# Side-chain swaps in a nanobody against a PGM1 C-terminal domain-containing protein

## Target and binding site

The target was the PGM1 C-terminal domain-containing protein from Actinomycetes; the chain used may be one domain of a longer protein. The binder was a nanobody, a single antibody domain that makes contact mainly through three loops, CDR1 to CDR3. All structures and all binding outcomes reported here were computed; none was measured in a laboratory.

Target sequence: MTVDGERFDVAERPDEPGTYDFTWVTGPNPGYGFTTRVHGADSLSTQQLEDSAREFLGQVDPGTGHIE

Starting nanobody sequence: DVQLVESGGGLVQPGGSLRLSCAASGDITRLYRIGWYRQAPGKQRELVATITNSGMEIYADSVKGRFTISRDNAKNTVYLQMNSLRPEDTAVYYCNAALGRGSSSGGGYWGQGTLVTVSS

This is the structural model for those sequences.
Amino acid sequence: MTVDGERFDVAERPDEPGTYDFTWVTGPNPGYGFTTRVHGADSLSTQQLEDSAREFLGQVDPGTGHIE
Amino acid sequence: DVQLVESGGGLVQPGGSLRLSCAASGDITRLYRIGWYRQAPGKQRELVATITNSGMEIYADSVKGRFTISRDNAKNTVYLQMNSLRPEDTAVYYCNAALGRGSSSGGGYWGQGTLVTVSS
């Protein structure tokens, strides 16, 4: 999945429906990423997954993967 | 203006648990995102977990499966439940609230920080 020029590999946890692990493939640290969910949801739409990646990118420096 | 008050930090043994609280007050109706960041000595401040006004929770890889963020809208308080604590979780934990989508570094409001020390 590509969001704002960054590529993420997305996997839903098989034993936690509605929880998704994102791996930031184009990021500065191999294998680094984040996990997202929405309370009470058993799945997320493609738009919700894209929104979560945008929220993550807005909170980190794309060059370092840390907040400023 | 918005005030953020952190509490719940302290000394805990590895494998232990703590719950941090961030109570928000003031002009809080415009807050978009609230969450937790931490800074260990000699390191840059890093994302821990955030929750948006739509209920989207984001966790950094370093804490996934161990930390849970939650929000009590009636109390305007966000909690960070920290389980299975490790010495590398030792840091000052800061609450941050952002006013708008896409707010980046230095935006929004920050609390004073609460120290969490994980040591045997």

Residues are numbered sequentially along each chain, not by an antibody scheme.

The site combined three surfaces of the target: a helix presenting Asp51, Ser52, Glu55, Phe56 and Gln59; a strand running from Gly33 to Arg37; and the chain's end, from His66 to Glu68. In the starting model, binder Tyr32, Arg33 and Arg101 met target Glu55, the two arginines through salt bridges. Binder Glu57 formed a salt bridge with target Arg37 and backbone hydrogen bonds along the strand. Binder Ile58 packed against target Phe34, Ser52 and Glu55. Binder Lys64 sat near target Arg13, a pairing of like charges.

Each variant below was built on the current lead, which at first was the starting design. Swaps were carried forward only when the variant was predicted to bind better.

## Tyr32His/Thr52Asn

With Tyr32His/Thr52Asn, in CDR1 and CDR2, the binder was predicted to rank above the current lead, and it became the new lead. His32 kept both the hydrogen bond and the packing that Tyr32 had made with target Glu55. Asn52 made only slight contact with Glu55, where Thr52 had packed. Elsewhere, binder Gln44 gained a hydrogen bond to target His66, and Ile58 reached Phe56. The contacts at the swapped positions did not themselves explain the gain.

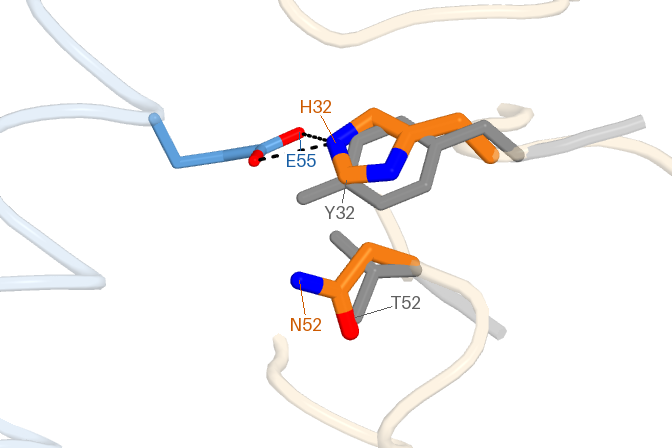
Tyr32His/Thr52Asn beside target Glu55, with the old side chains gray, the new ones orange and the target's residues blue. These views use one predicted model apiece and draw its polar contacts as dashes; the discussion ignores those that don't recur across predictions.

## Asn52Ser/Glu57Val

For the Asn52Ser/Glu57Val variant, both swaps in CDR2, the predicted strength of binding shrank greatly, and the lead was kept. Glu57 had held target Arg37 by a salt bridge, packing and backbone pairing, and had also bonded to Thr36 through its backbone. The variant gave no reliable placement, so its new contacts could not be read. Loss of the negative charge facing Arg37 was a likely contributor, though Asn52Ser was not tested separately.

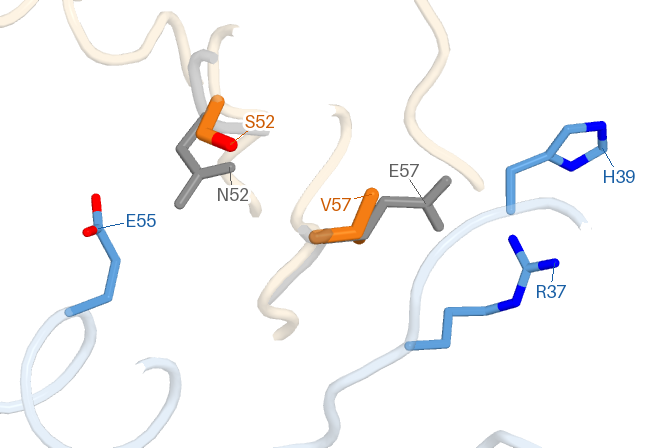
Asn52Ser/Glu57Val laid onto the earlier design's pose, with target Arg37, His39 and Glu55.

## Arg33Lys/Tyr59Phe/Arg101Met

Under Arg33Lys/Tyr59Phe/Arg101Met, one swap in each CDR, the predicted affinity moved downward, and the lead was unchanged. Lys33 still packed on target Gln59 but lost the salt bridge to Glu55. Met101 merely grazed Glu55, where Arg101 had formed a second salt bridge. Phe59 preserved the backbone pairing with target Thr35. The lost charge pairing at Glu55 probably mattered, but the three swaps were not separated.

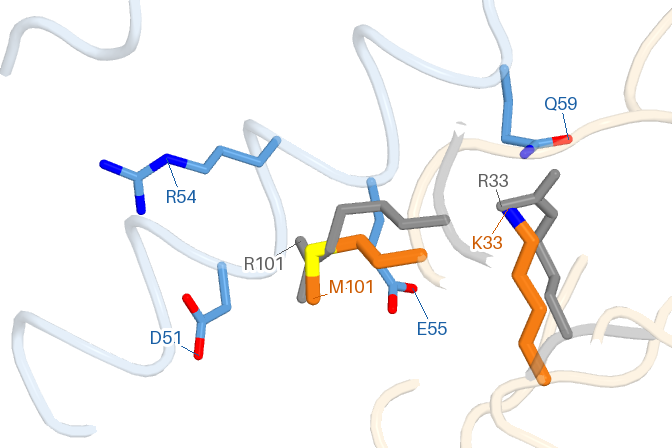
Arg33Lys and Arg101Met near target Asp51, Arg54, Glu55 and Gln59.

## Met56Phe/Tyr59Gln/Ser103Ala

For Met56Phe/Tyr59Gln/Ser103Ala, predicted binding to the target was much lower, and the lead stayed in place. In the lead, Met56 packed on target Asp51 and Ser52, Tyr59 paired through its backbone with Thr35, and Ser103 lightly touched Gly58. The variant's position on the target could not be modelled with confidence. A rigid aromatic ring at position 56 may have suited this partly polar helix surface poorly, but the other swaps could have contributed.

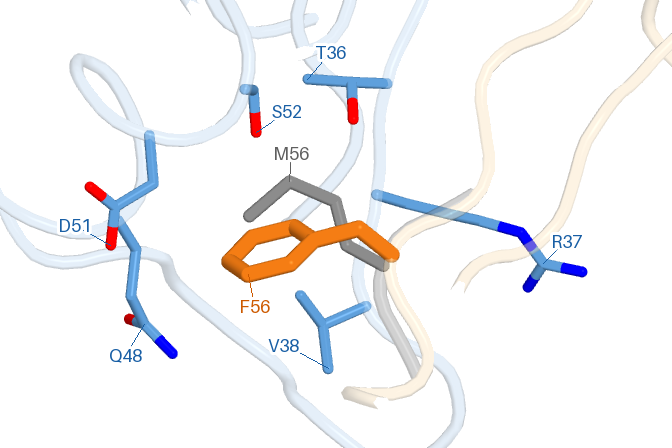
Met56Phe near target Thr36, Arg37, Val38, Gln48, Asp51 and Ser52.

## Glu57Thr/Ile58His

With Glu57Thr/Ile58His, adjacent swaps in CDR2, the binder was predicted to rank far below the current lead, which was retained. Glu57 had supplied the salt bridge to target Arg37; Ile58 had packed on Phe34, Ser52, Glu55 and Phe56. No dependable pose emerged for the variant. The likely cost was replacing a charged residue and a greasy one with side chains less suited to those neighbors, but their shares could not be divided.

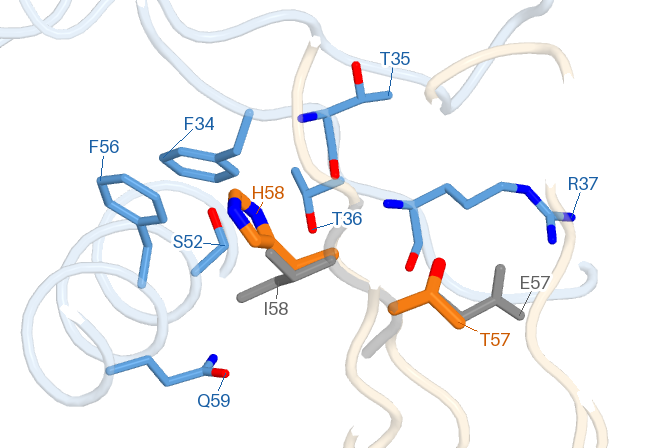
Glu57Thr/Ile58His laid onto the earlier design's pose, with target Phe34, Thr35, Thr36, Arg37, Ser52, Phe56 and Gln59.

## Tyr59Trp/Ser103Lys

For the Tyr59Trp/Ser103Lys variant, the predicted strength of binding persisted at about the same level, so the lead was not replaced. Trp59 kept the backbone pairing with target Thr35 and added packing on Thr35 and Arg37. Lys103 packed on Gly58, which Ser103 had only brushed. Binder Arg33 also packed on Glu55, Gly55 paired through its backbone with His39, and Met56 reached Val38. Why these additional contacts brought no predicted gain was unclear.

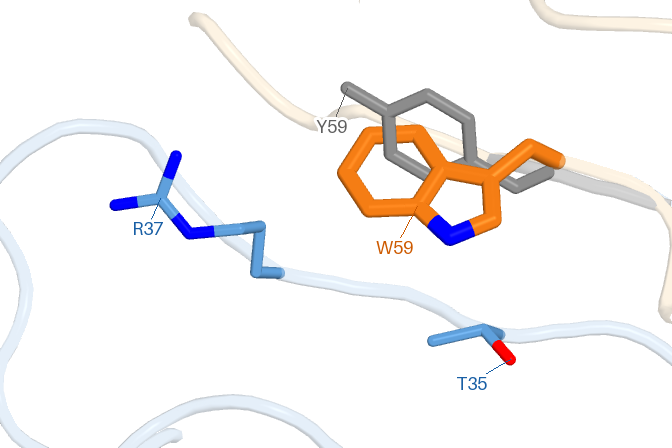
Tyr59Trp beside target Thr35 and Arg37.

## Gly102Val/Ser103Glu

Under Gly102Val/Ser103Glu, both in CDR3, the predicted affinity did not move appreciably, and the lead was kept. Neither Gly102 nor Val102 had a steady contact with the target. Glu103 gave up the faint touch Ser103 had made on target Gly58, while binder Arg33 gained packing on Glu55. The small effect was consistent with two positions that contributed little to the interface.

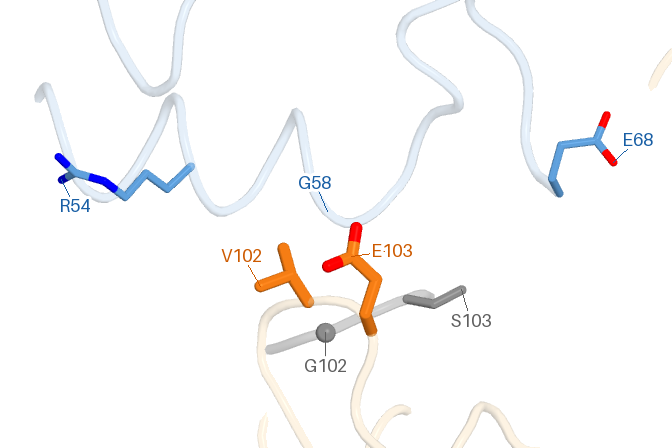
Gly102Val/Ser103Glu near target Arg54, Gly58 and Glu68.

## Gly55Ala/Ser104Gln

For Gly55Ala/Ser104Gln, in CDR2 and CDR3, predicted binding to the target was about steady, and the lead remained. Ala55 kept the same light touches on target Arg37, Val38 and His39. Ser104 had bonded to Gly58 through both backbone and side chain and had packed on Gln59; Gln104 only skimmed Gly58. Binder Arg45 gained packing on Ile67. The lost Ser104 contacts were therefore either minor or offset elsewhere.

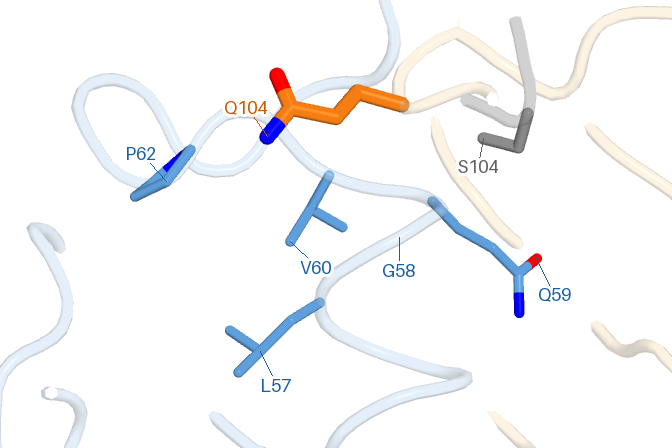
Ser104Gln with target Leu57, Gly58, Gln59, Val60 and Pro62, the old binder laid onto the new pose.

## Ile58Leu/Arg101Phe/Ser105Asp

With Ile58Leu/Arg101Phe/Ser105Asp, the binder was predicted to rank below the current lead, which did not change. Leu58 kept target Phe34, Glu55 and Phe56 but lost Ser52. Phe101 packed on Glu55 without the salt bridge Arg101 had formed. Asp105 lost both the packing on Ile67 and the side-chain bond to the backbone of Glu68. Binder Asn52 gained a hydrogen bond to Glu55 and Lys64 packed on Thr35, while Thr50 lost its bond to Gln59. A negative Asp105 close to acidic Glu68 may have been unfavorable, though the trio was tested only together.

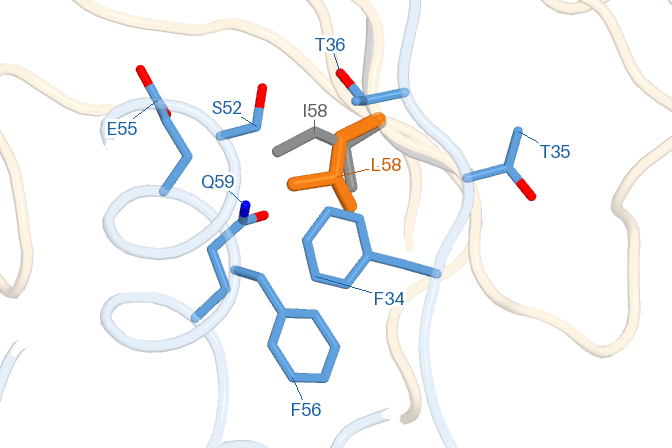
Ile58Leu near target Phe34, Thr35, Thr36, Ser52, Glu55, Phe56 and Gln59.

## His32Ile/Ser104Arg

For the His32Ile/Ser104Arg variant, the predicted strength of binding shrank, and the lead was retained. His32 had bonded to and packed on target Glu55; Ile32 made no steady contact. Arg104 replaced the Ser104 bonds to Gly58 with a side-chain bond to the backbone of Leu57 and packing on Gly58. Binder Met56 also reached Val38. An Ile side chain cannot hydrogen bond to Glu55, which probably accounted for part of the loss.

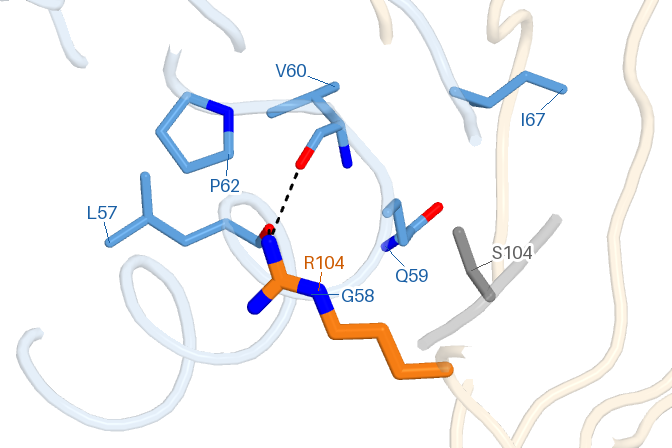
Ser104Arg near target Leu57, Gly58, Gln59, Val60, Pro62 and Ile67.

## Ser105Pro/Gly106Ser

Under Ser105Pro/Gly106Ser, neighboring swaps in CDR3, the predicted affinity moved upward, and this variant became the current lead. Pro105 packed on target Gln59, giving up Ser105's contacts with Ile67 and Glu68. Ser106 formed both backbone pairing with Glu68 and a side-chain bond to its backbone, where Gly106 had made only a faint touch. Binder Arg33 packed on Glu55, Asn52 bonded to Glu55, and Ser104 packed on Glu68. Gln44 lost its bond to His66, and Thr50 its bond to Gln59. The polar Ser106 side chain, absent in glycine, plausibly helped hold the chain's end, although Pro105 arrived with it.

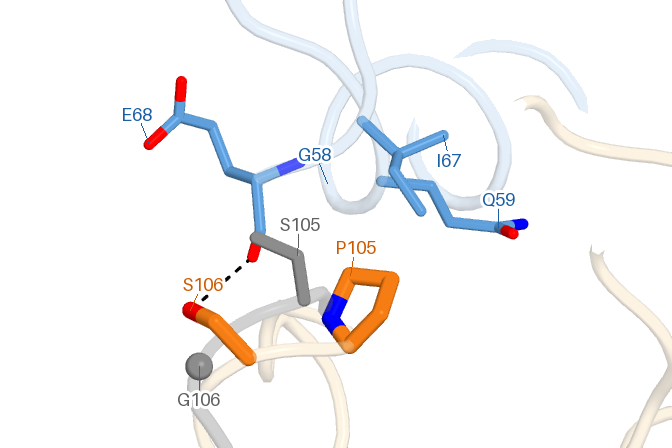
Ser105Pro/Gly106Ser near target Gly58, Gln59, Ile67 and Glu68.

## Asn52Ser/Ser106Thr

For Asn52Ser/Ser106Thr, predicted binding to the target was lower, and the lead stood. Ser52 lost the hydrogen bond Asn52 had made to target Glu55. Thr106 lost both bonds to Glu68, lightly touching it and Ile67. Binder Arg33 no longer packed on Glu55, Ile58 lost Phe56, and Asp61 lost its side-chain bond to the backbone of Gly33. In return, Asp61 packed on target Tyr32, and Gly102 bonded to Glu55 through its backbone. Thr106 retained a hydroxyl, so its extra bulk may have been the difficulty there.

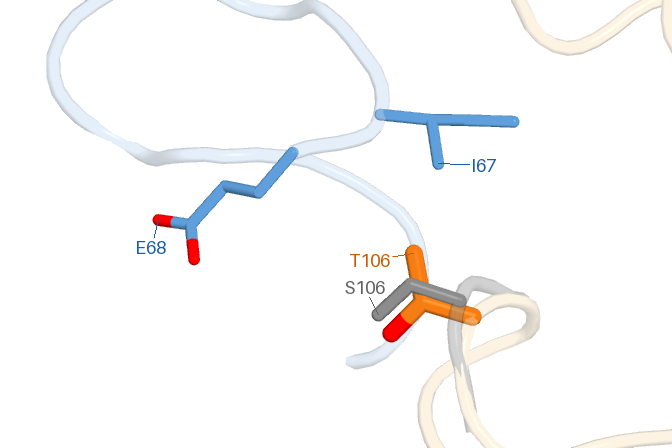
Ser106Thr beside target Ile67 and Glu68.

## Arg33Ile/Gly102Thr

With Arg33Ile/Gly102Thr, the binder was predicted to rank below the current lead, which was kept. Arg33 had formed a salt bridge with target Glu55 and packed on Glu55 and Gln59; Ile33 barely met either. Position 102 had no steady contact before or after. Asn52 gained packing on Glu55 and Met56 on Val38, but His32 lost its packing on Glu55, Ser104 its packing on Glu68, and Ser106 its backbone pairing with Glu68. The uncharged Ile33 could not pair with acidic Glu55, a probable reason for the decline.

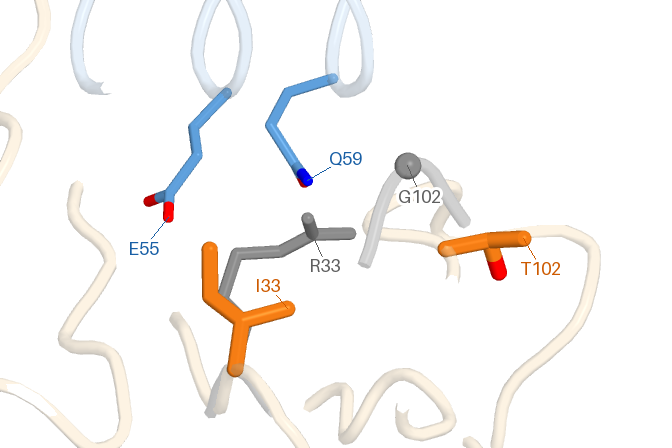
Arg33Ile/Gly102Thr near target Glu55 and Gln59.

## Met56Tyr/Glu57Gln

For the Met56Tyr/Glu57Gln variant, the predicted strength of binding shrank greatly, leaving the lead unchanged. Met56 had packed on target Gln48, Asp51 and Ser52, while Glu57 held Arg37 and Thr36. The model did not settle on a credible arrangement. Gln57 is close to glutamate in size but lacks its charge, so the lost attraction to Arg37 was a plausible cause; Tyr56 may also have contributed.

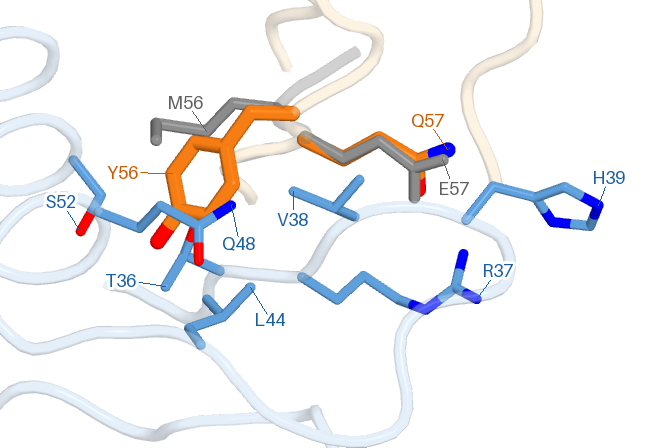
Met56Tyr/Glu57Gln laid onto the earlier design's pose, with target Thr36, Arg37, Val38, His39, Leu44, Gln48 and Ser52.

## Met56Ile/Gly100Asp/Ser103Thr

Under Met56Ile/Gly100Asp/Ser103Thr, the predicted affinity moved upward, and the variant became the current lead. Ile56 kept its packing on target Asp51 and Ser52 but released Gln48. Asp100, like Gly100, had no steady contact, and Thr103 brushed Gly58 just as Ser103 had. Binder Asn52 gained packing on Glu55 and Tyr59 on Arg37, while Ile58 lost Ser52. These modest changes did not show which swap was responsible.

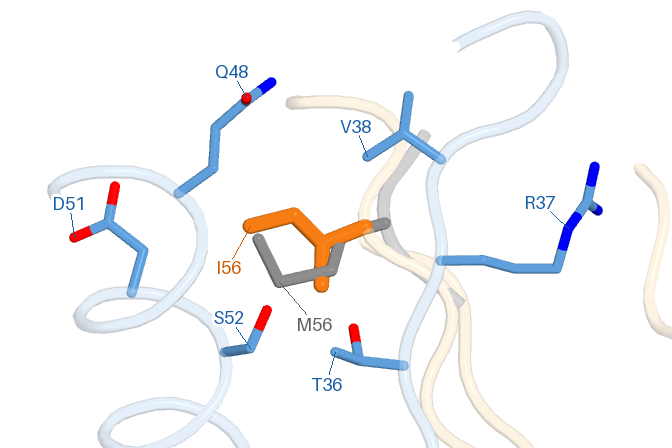
Met56Ile near target Thr36, Arg37, Val38, Gln48, Asp51 and Ser52.

## Arg33Gln/Gly55Ala/Ser104Arg

For Arg33Gln/Gly55Ala/Ser104Arg, predicted binding to the target was lower, and the lead was retained. Gln33 made only marginal contact with target Glu55 and Gln59, losing the salt bridge. Ala55 behaved like Gly55. Arg104 kept the packing on Glu68 and added a salt bridge to it. Ile58 regained Ser52 and Pro105 packed on Glu68, but Asn52 lost its bond to Glu55. The new charge pair at Glu68 apparently did not compensate for what was lost around Glu55.

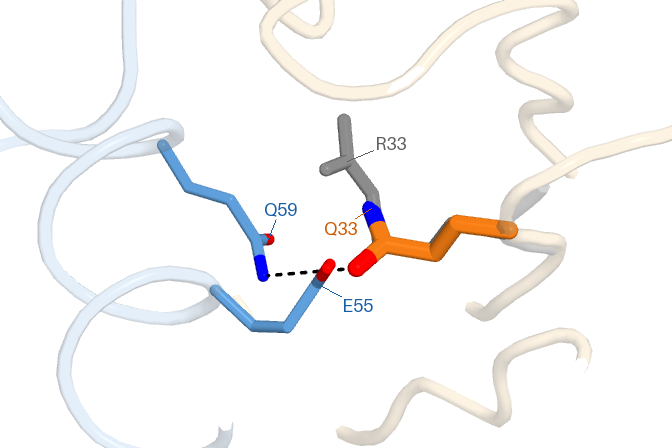
Arg33Gln near target Glu55 and Gln59.

## Thr50Ile/Tyr59Asp

With Thr50Ile/Tyr59Asp, both in CDR2, the binder was predicted to rank alongside the current lead, which was not replaced. Ile50 packed on target Glu55 and Gln59, where Thr50 had only touched Gln59. Asp59 kept the backbone pairing with Thr35 but lost the packing on Arg37. Binder Leu47 gained Gln59, Ile58 gained Ser52, and Asp61 packed on target Tyr32. Against this, Arg33 lost its packing on and salt bridge with Glu55, and Asn52 its packing there. The added packing may have balanced those losses.

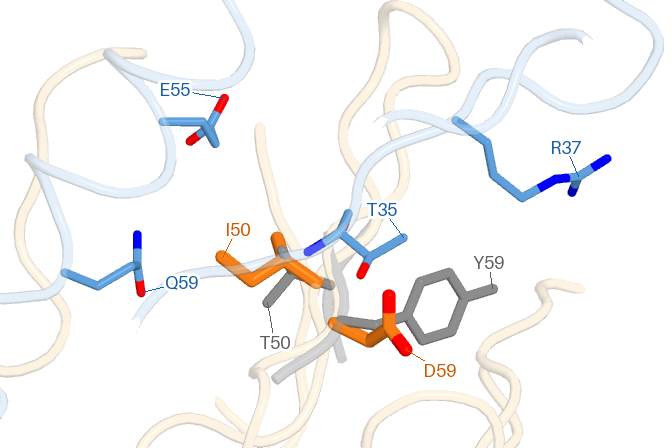
Thr50Ile/Tyr59Asp near target Thr35, Arg37, Glu55 and Gln59.

## Arg33Gly/Glu57Ile/Ile58Glu

For the Arg33Gly/Glu57Ile/Ile58Glu variant, the predicted strength of binding shrank greatly, and the lead stood. The swaps removed Arg33's charge opposite target Glu55, Glu57's charge opposite Arg37, and the greasy Ile58 side chain packed against Phe34, Glu55 and Phe56. No convincing pose was obtained. Glu58 would also have placed a negative charge near Glu55, a likely source of repulsion, but the three effects could not be separated.

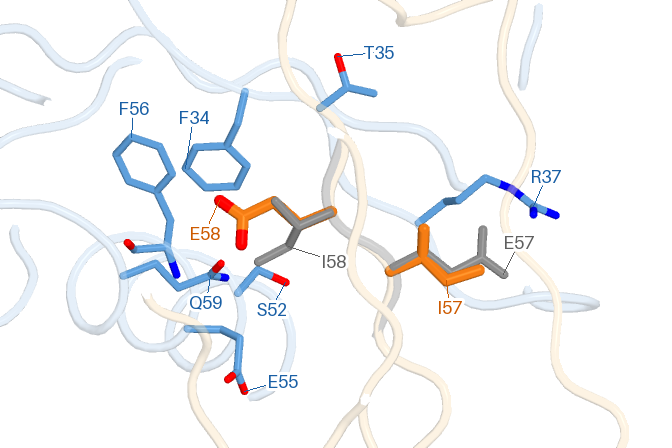
Glu57Ile/Ile58Glu laid onto the earlier design's pose, with target Phe34, Thr35, Arg37, Ser52, Glu55, Phe56 and Gln59.

## Final design

The last lead, carrying Tyr32His, Thr52Asn, Met56Ile, Gly100Asp, Ser103Thr, Ser105Pro and Gly106Ser, was the best design overall. It was predicted to bind far better than the starting nanobody, and its modelled interface carried moderate confidence.

Final nanobody sequence: DVQLVESGGGLVQPGGSLRLSCAASGDITRLHRIGWYRQAPGKQRELVATINNSGIEIYADSVKGRFTISRDNAKNTVYLQMNSLRPEDTAVYYCNAALDRGTSPSGGYWGQGTLVTVSS

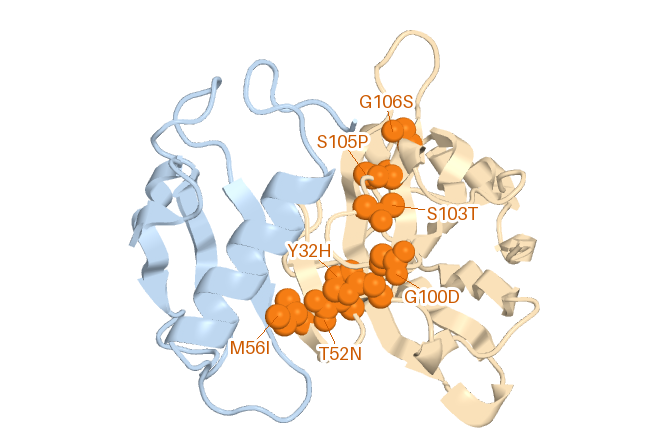
The whole final complex, with the target pale blue, the binder pale orange and the side chains that differ from the start shown as orange spheres.

## What this target wants from a binder

The predictions most consistently favored a negative residue at binder position 57, facing target Arg37. Val, Thr, Gln and Ile there all accompanied large predicted losses, though always with other swaps. Beside it, position 58 favored greasy Ile against Phe34 and Phe56; His and Glu appeared in much weaker variants, and Leu in a moderately weaker one.

Target Glu55 favored a positive, hydrogen-bonding surround. Arg33 was the preferred residue at its position: Lys, Gln, Ile and Gly all came with losses. That contact was not indispensable, however, since Thr50Ile/Tyr59Asp held its rank without it. His32 and Asn52 suited the same acidic spot, whereas Ile32 and Ser52 appeared only in weaker variants. Arg101 was less certain, being absent from the final modelled interface.

Position 56 favored compact, flexible or branched greasy side chains, Met or Ile; Phe and Tyr coincided with large losses. At the chain's end, Pro105 with Ser106 was favored, while Asp105 and Thr106 came with declines. Arg104 gained contacts but never a better predicted rank.

Other positions were more forgiving. Position 59 tolerated Trp and Asp in variants that kept its backbone pairing with Thr35, and position 103 accepted Lys, Glu or Thr. The predictions therefore favored preserving the charge pairs and the greasy contact first, avoiding added negative charge near Glu55 and Glu68, and exploring the forgiving positions afterwards. The like-charged pair of binder Lys64 and target Arg13 remained untested.